Mutating a minibinder against a Bacteroidota DUF4412 protein

A phenylalanine on one strand of the target, lying where two of the binder's helices came together, was the most distinctive residue of this site. The target was a DUF4412 domain-containing protein from Bacteroidota, and the starting design was a three-helix minibinder of 75 residues. All structures and outcomes below came from computational prediction, and none was confirmed by experiment.

Target sequence: MNKLLLPLMLIFINIGYGQKFFSEGTITYAVMTTVDGKPIAEGVYSVQQIKGSFTRVELNSPVGKTITLFNARDEEGAILQEFGSQKIMIPVTKENIEERNAKYHDIVFTTTNETKQILDYTCNKAKTVLSDSTVIEAYYSKDLITDNLGIGFQFGKLPGLALEFSSVSGNKAVKYNVLSINFEPVPIQIFDLPTSGYRVMSFEESRKKK

Starting design: QFEVIDLSEFFKEMIEDFKEQLEELTKEGVSSDDLYKLLSSVDEFIDSNFDGGSSSELKKFKKEILDAFEKALKR

The two are predicted to dock like this:
């Protein structure tokens, strides 16, 4: 592991034997969707940022982006969605996020001794199967510890940060592959809710079914 | 400060934006592969944000997107 720049006095923890606390920084993932093994959504990436109780998960695509902001201390946030010229904000509570993620609530990962080198980390394989038969596989590093509040909440059930993971349902697969992990300070203002430029839709309206 | 929007109105505006993008790509003479990539990107954006296509508004939106896409393929 080469030099890592951290805020202040943590620069020496990359001596090769210690766990690293990921409480502030930026993870970038490439995201690929395939159907019957064929790529159907290219140019998609996720930027996931954490600073203490604040999380920002951004999913970028050629047609738009979705930003989920959440503050675990206040238990409040918003989902920002941009598509073409359209910008909407969906205010959310902790309960709203939990409802959206309900299918992940009771999952238990089975870990294995299978390993894979990803970036400078040796990662272990874990797997779970959801009630709808969706298969989730992940490679996580025990050397990267996170509270995982709001960053890929399925990671909170792993004993380390997932650097690669996939979700397979029928003939469709979605795969995240880490591109970079950056431990530099994250500006606090990127977690601010917008005060203008968005139209508001309630969480209930966004979840409207039949 | 904030204007309120419902799901039906939001989808209507997304359809208008999608049709505008199709029109521009067709004028540029892009390949059918590029049009399929656009369709796939819209479909994935929606699936990521709106429960994988369960509501009647979402089903209507997906039908209108596909209809506009098929028109663009005929050129």
């Amino acid at each position: 592991m080469n030099k890592l720049l951290l805020p202040l006095m943590l620069i020496f923890i990359n001596i090769g034997y210690g766990q690293k606390f990921f409480s502030e920084g930026t993870i970038t993932y490439a995201v690929m969707t395939t159907v019957d093994g064929k790529p159907i959504a290219e140019g998609v990436y996720s930027v996931q940022q954490i600073k203490g109780s604040f999380t920002r998960v951004e999913l970028n695509s050629p047609v738009g982006k979705t930003i989920t902001l959440f503050n675990a201390r206040d238990e409040e946030g918003a989902i920002l969605q941009e598509f073409g010229s359209q910008k909407i904000m969906i205010p959310v509570t902790k309960e709203n996020i939990e409802e959206r993620n309900a299918k992940y609530h009771d999952i238990v990962f089975t870990t294995t001794n299978e390993t894979k080198q990803i970036l400078d980390y040796t990662c272990n394989k874990a797997k779970t199967v959801l009630s709808d038969s969706t298969v989730i596989e992940a490679y996580y590093s025990k050397d990267l510890i996170t509270d995982n509040l709001g960053i890929g909440f399925q990671f909170g059930k792993l004993p380390g940060l997932a650097l690669e993971f996939s979700s397979v349902s029928g003939n469709k697969a979605v795969k995240y592959n880490v591109l970079s992990i950056n431990f530099e300070p994250v500006p606090i203002q990127i977690f601010d809710l917008p005060t203008s430029g968005y139209r508001v839709m309630s969480f209930e309206e966004s979840r409207k079914k039949k | 400060q904030f204007e309120v929007i419902d799901l039906s109105e939001f989808f209507k505006e997304m359809i208008e934006d999608f049709k505008e993008q199709l029109e521009e790509l067709t004028k540029e003479g892009v390949s059918s592969d590029d049009l399929y990539k656009l369709l796939s990107s819209v479909d994935e954006f929606i699936d990521s944000n709106f429960d994988g296509g369960s509501s009647s508004e979402l089903k209507k939106f997906k039908k209108e997107i596909l209809d506009a896409f098929e028109k663009a393929l005929k050129r």

Step 1 was Q1N/F10L/D47S. The binder's Gln1 had no steady contact, its Phe10 in helix 1 lay against target Gln86, Ile88 and Met201, and its Asp47 in helix 2 formed a salt bridge with target Lys172. Computed binding went down sharply, and the starting design remained the current lead. The variant could not be placed reliably, so the lost ring and lost charge were only possible causes.

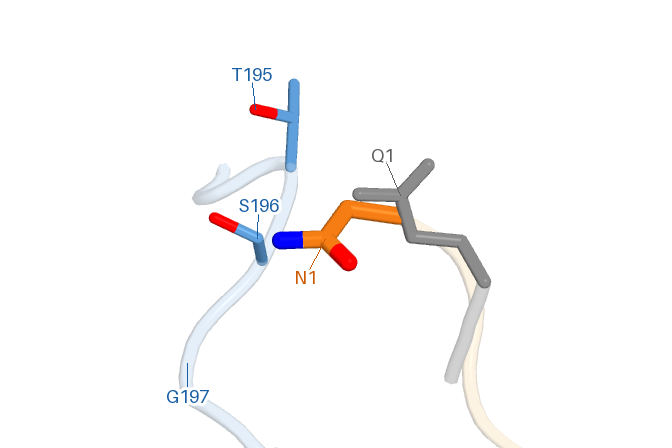
Q1N overlaid on the earlier pose near target Thr195, Ser196 and Gly197, with the old side chain gray, the new one orange and target residues blue. The close-ups each come from a single predicted structure, whose polar contacts are dashed; the text goes by what most predictions agree on, which may be fewer bonds.

Step 2, E13D/F50M, changed a helix 1 glutamate that touched target Gln86 and paired with Arg199, and a loop phenylalanine resting on target Gln81. Predicted affinity fell steeply. No dependable binding pose emerged. The shorter aspartate may have reached the arginine poorly, but neither mutation was tested alone.

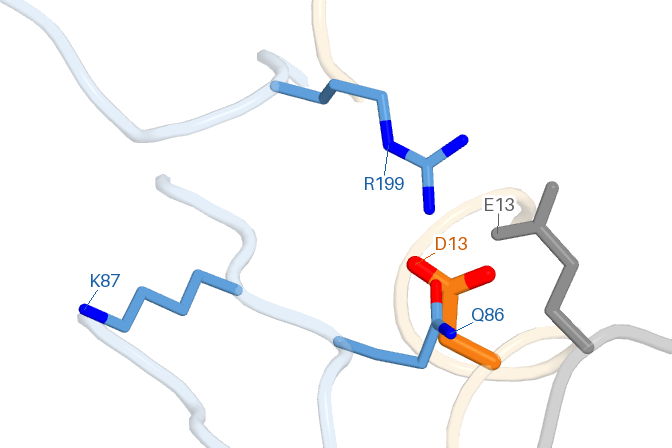
E13D overlaid on the earlier pose near target Gln86, Lys87 and Arg199.

Step 3 was I5V/F10H/S40D. Binder Ile5, in the N-terminal loop, lay against target Arg199 and Met201 and shared a backbone hydrogen bond with Val200. Binder Phe10 covered target Gln86, Ile88 and Met201, while Ser40 in helix 2 touched target Ile40. The calculation strongly disfavored the combination, and with the pose again uncertain, no contacts could explain why.

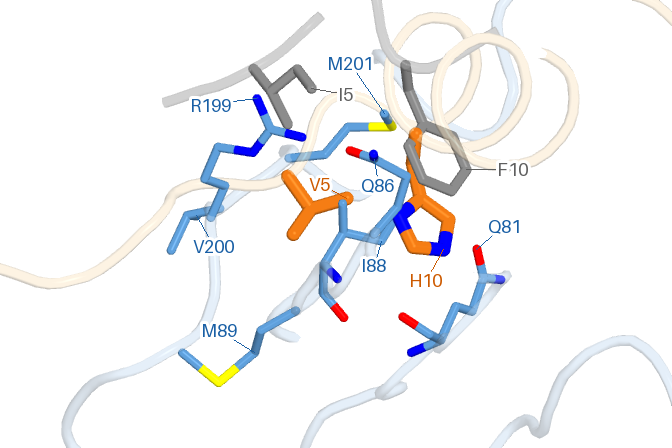
F10H and I5V overlaid on the earlier pose near target Gln86, Ile88, Arg199 and Met201.

Step 4 was D6S/S41H. The binder's loop residue Asp6 sat against the like-charged target Glu205, and Ser41 in helix 2 touched target Val63. Predicted affinity rose, and this variant became the current lead. Binder Ser6 only grazed the target, whereas His41 spread across target Ala41, Glu42, Pro62 and Val63 and hydrogen-bonded to the Glu42 backbone. Relief of charge repulsion and broader packing could both have contributed.

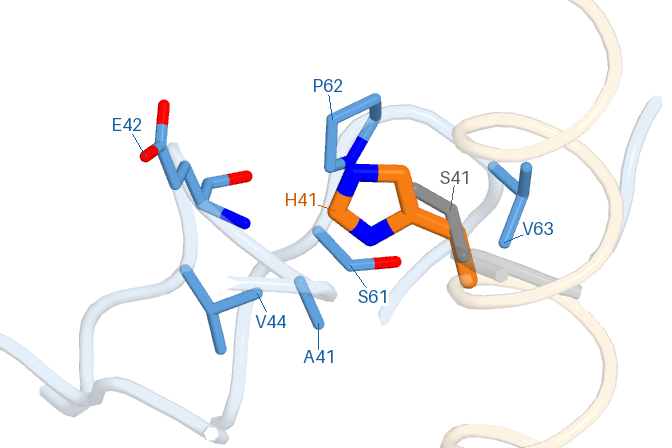
S41H beside target Ala41, Glu42, Pro62 and Val63.

Step 5, Q21D/L38M, altered Gln21 in helix 1, which skimmed target Val63 and Phe83, and Leu38 in helix 2, which skimmed the same valine. Computed binding stayed about level, and the pair was not kept. Binder Asp21 had no steady contact and Met38 still only brushed the valine, suggesting that both positions were peripheral.

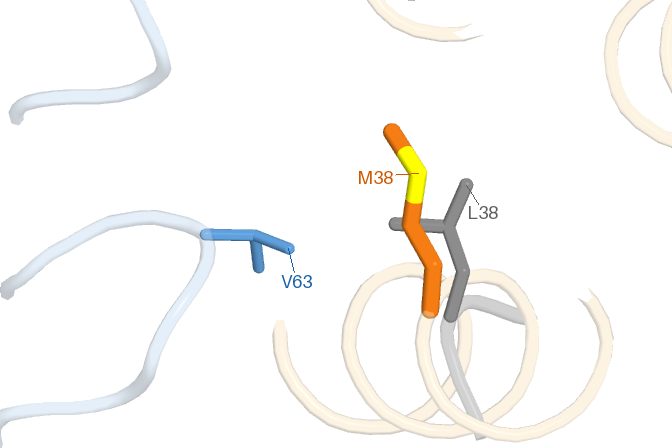
L38M beside target Val63.

Step 6 was F10H/S54D/E57L. Binder Phe10 still rested on target Gln86, Ile88 and Met201. The binder's loop residue Ser54 brushed target Lys209, and Glu57 in helix 3 brushed target Lys208 and Lys210. The variant was expected to be a stronger binder and became the current lead. Its His10 kept the phenylalanine's partners, its Asp54 and Leu57 made no steady contact, and its Asp51 gained a salt bridge to target Arg207. No single mutation could be credited, but histidine was evidently acceptable at position 10, which cast suspicion on I5V, S40D or the particular combination in step 3.

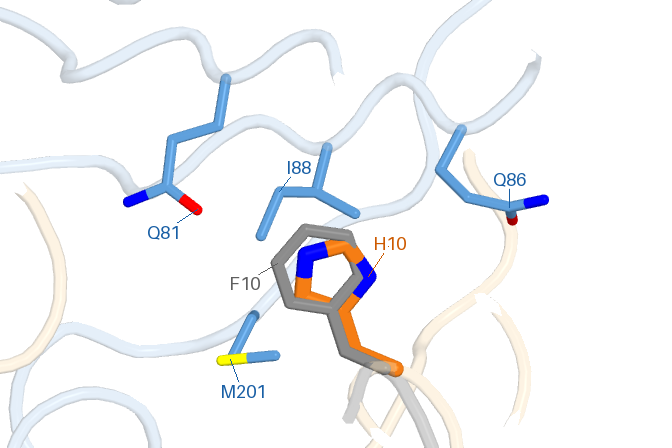
F10H among target Gln81, Gln86, Ile88 and Met201.

Step 7 was F2H/L38V. Phe2, in the binder's N-terminal loop, nestled among target Met89, Thr195, Ser196, Tyr198 and Val200, while binder Leu38 grazed target Val63. Predicted affinity hardly moved, so the current lead stood. Binder His2 retained target Met89, Thr195 and Val200 and hydrogen-bonded to the Tyr198 backbone, perhaps offsetting the packing it lost. Binder Val38 remained marginal.

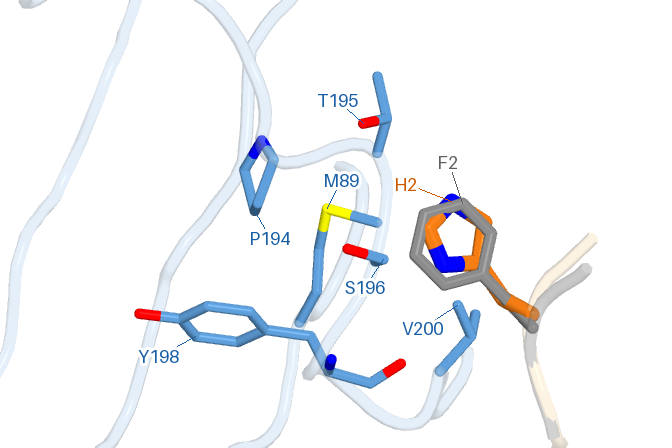
F2H among target Met89, Thr195, Tyr198 and Val200.

Step 8 was D17Y/K37Q. Asp17 in helix 1 touched target Phe83 and Gly84 and hydrogen-bonded to Ser85 and Gln86, whereas Lys37 in helix 2 had no steady partner. The variant was inferior by the score and was dropped. Its Tyr17 still touched target Phe83 and Gly84 but made none of the hydrogen bonds, and its Gln37 only skimmed the surface. Binder Val42 also lost target Val63 and Phe83. A bulky ring probably could not stand in for a compact hydrogen-bond acceptor, although K37Q may have shared the cost.

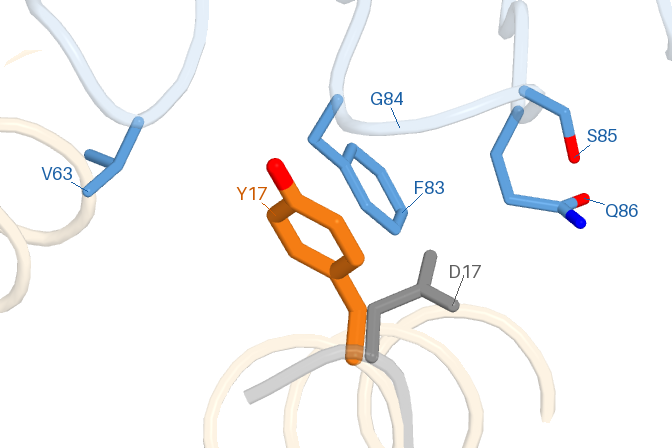
D17Y beside target Phe83, Gly84, Ser85 and Gln86.

Step 9 was L7T/N49S. Leu7 in helix 1 leaned on target Met201 and Glu205, and Asn49 in helix 2 both touched and hydrogen-bonded to target Thr66 and Gln81. Computed binding went down, and neither mutation was kept. Binder Thr7 and Ser49 both formed hydrogen bonds, but their packing against target Glu205, Thr66 and Gln81 was gone. Polar contacts apparently did not make up for the smaller side chains.

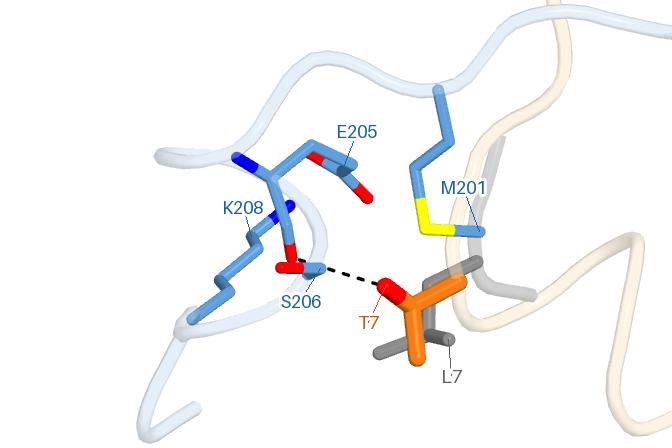
L7T beside target Met201, Glu205 and Ser206.

Step 10, S48Y/G52I, replaced a helix 2 serine that scarcely reached target Leu59 and Arg100 and a loop glycine with no steady contact. The calculation favored this variant, making it the current lead. Its Tyr48 lay against target Leu59 and Thr66, and its Ile52 against target Arg207. Binder Asp51 moved its salt bridge to target Lys103 and made a backbone hydrogen bond to Arg207. Both larger side chains likely covered surface that had been left open, though their shares could not be separated.

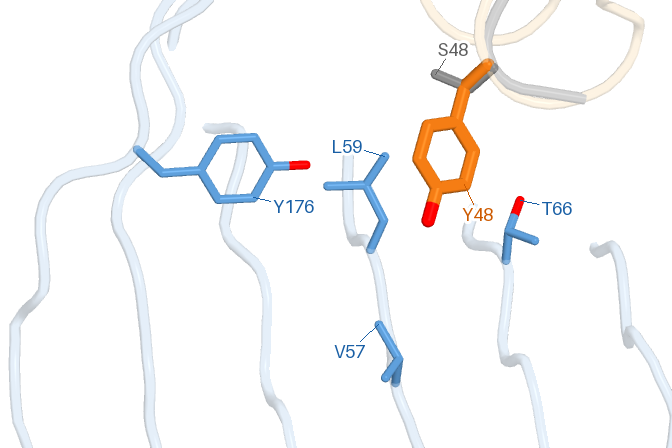
S48Y among target Val57, Leu59, Thr66 and Tyr176.

Step 11 was V4Y/Q21I. The binder's loop residue Val4 lightly touched target Val200, as its Gln21 did target Val63 and Phe83. The result was about equal by the score and was not carried forward. Binder Tyr4 settled onto the target's Val200, but binder Phe2 lost target Ser196 and Tyr198, possibly an even trade. Binder Ile21 found no steady partner.

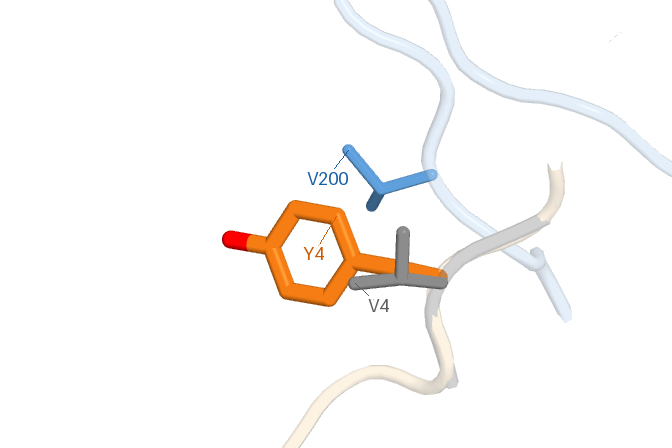
V4Y beside target Val200.

Step 12 was I5M/S56L. Binder Ile5 lay on target Arg199 and Met201, and Ser56 in helix 3 bonded to the target's Lys209 backbone through both its side chain and its backbone. Predicted affinity was essentially unchanged, and the current lead stayed. Binder Met5 exchanged target Met201 for Ile88, while binder Leu56 lost the side-chain bond. Both positions kept their backbone hydrogen bonds, which may explain the tolerance.

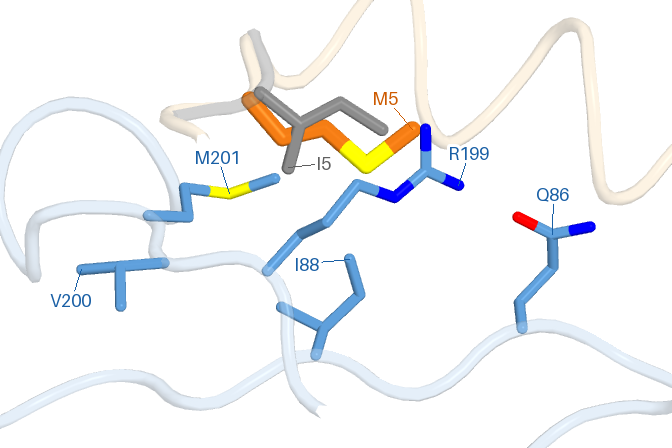
I5M among target Ile88, Arg199, Val200 and Met201.

Step 13 was E3N/E44F. The binder's loop residue Glu3 touched target Arg199 and paired its backbone with Val200, while Glu44 in helix 2 touched target Thr33 and formed a salt bridge with Lys172. The calculation showed no clear preference, and the pair was set aside. Binder Asn3 kept the backbone bond, and binder Phe44 reached target Val44, Leu59 and Val174. New hydrophobic contact may have balanced the lost salt bridge.

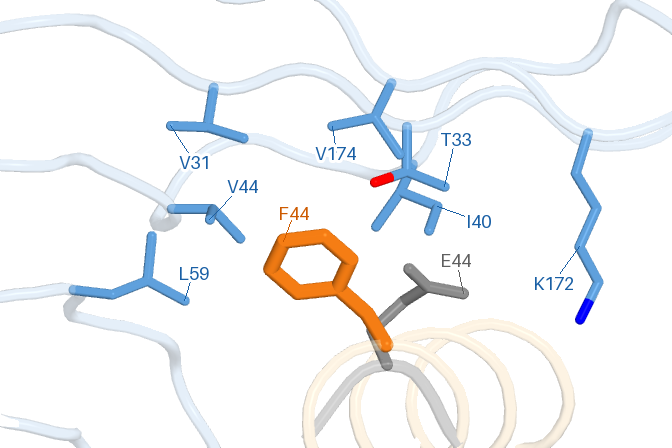
E44F among target Thr33, Val44, Leu59, Lys172 and Val174.

Step 14 was L7V/D17V/L57F. Binder Leu7 covered target Met201, Glu205 and Ser206, binder Asp17 hydrogen-bonded to target Ser85 and Gln86, and binder Leu57 by now touched target Lys210. The variant was expected to be a much weaker binder and was discarded. Its Val7 retained only target Glu205, its Val17 touched target Phe83 without hydrogen bonds, and its Phe57 lay against target Lys209 and Lys210. The losses at positions 7 and 17 echoed steps 8 and 9 and were the likelier causes, though neither was isolated.

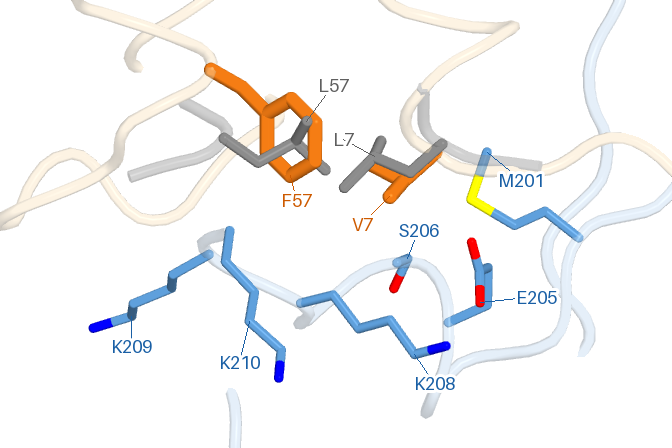
L7V and L57F near target Met201, Glu205, Ser206, Lys209 and Lys210.

Step 15 was F2Y/S6A. Binder Phe2 occupied its patch around target Met89, Thr195 and Val200, and binder Ser6 grazed target Met201 and Glu205. Computed binding held steady, leaving the current lead in place. Binder Tyr2 only brushed target Thr195, and binder Ala6 behaved like the serine. The phenylalanine's extensive packing therefore may have mattered less than it appeared to.

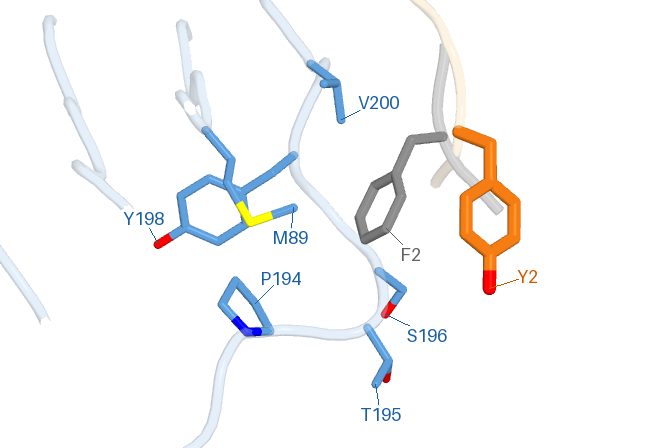
F2Y near target Met89, Thr195, Tyr198 and Val200.

The best design was the one from step 10, carrying D6S/F10H/S41H/S48Y/G52I/S54D/E57L. Its predicted affinity was far above that of the starting design, and its interface was modelled with confidence.

Final design: QFEVISLSEHFKEMIEDFKEQLEELTKEGVSSDDLYKLLSHVDEFIDYNFDIGDSSLLKKFKKEILDAFEKALKR

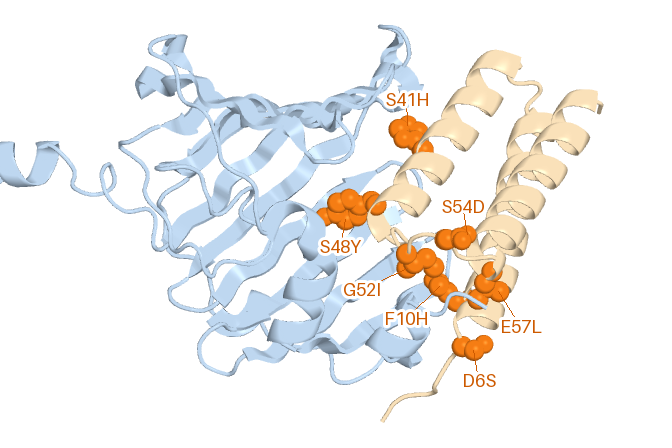
The final complex, with the target pale blue, the binder pale orange and the side chains that differ from the start as orange spheres.

Overall, the predictions favored a binder that gathered Met14, Asp17, Val42 and Phe45 around target Phe83, with backbone hydrogen bonds from positions 3 and 5 to target Val200 and from 56 and 57 to target Lys209. Because mutations always came in groups, the preferences at single positions were inferences. In helix 1, they were a leucine-sized hydrophobic side chain at 7, a phenylalanine or histidine ring at 10, a glutamate at 13 to reach target Arg199, and an aspartate at 17 for target Ser85 and Gln86. In helix 2 and the following loop, they were a histidine at 41 near target Pro62 and Val63, a tyrosine at 48 on target Leu59, an asparagine at 49 for target Thr66 and Gln81, and a bulky aliphatic side chain at 52 on target Arg207.

The predictions also leaned toward a neutral residue at binder position 6, beside target Glu205, and were indifferent to the substitutions tried at 2, 3, 4, 21, 38, 44 and 56. The variants to avoid, by the calculation, were those that shortened binder Leu7, Glu13 or Asn49 or gave up the hydrogen bonds of its Asp17, along with the combinations that included F10L and D47S, or I5V and S40D.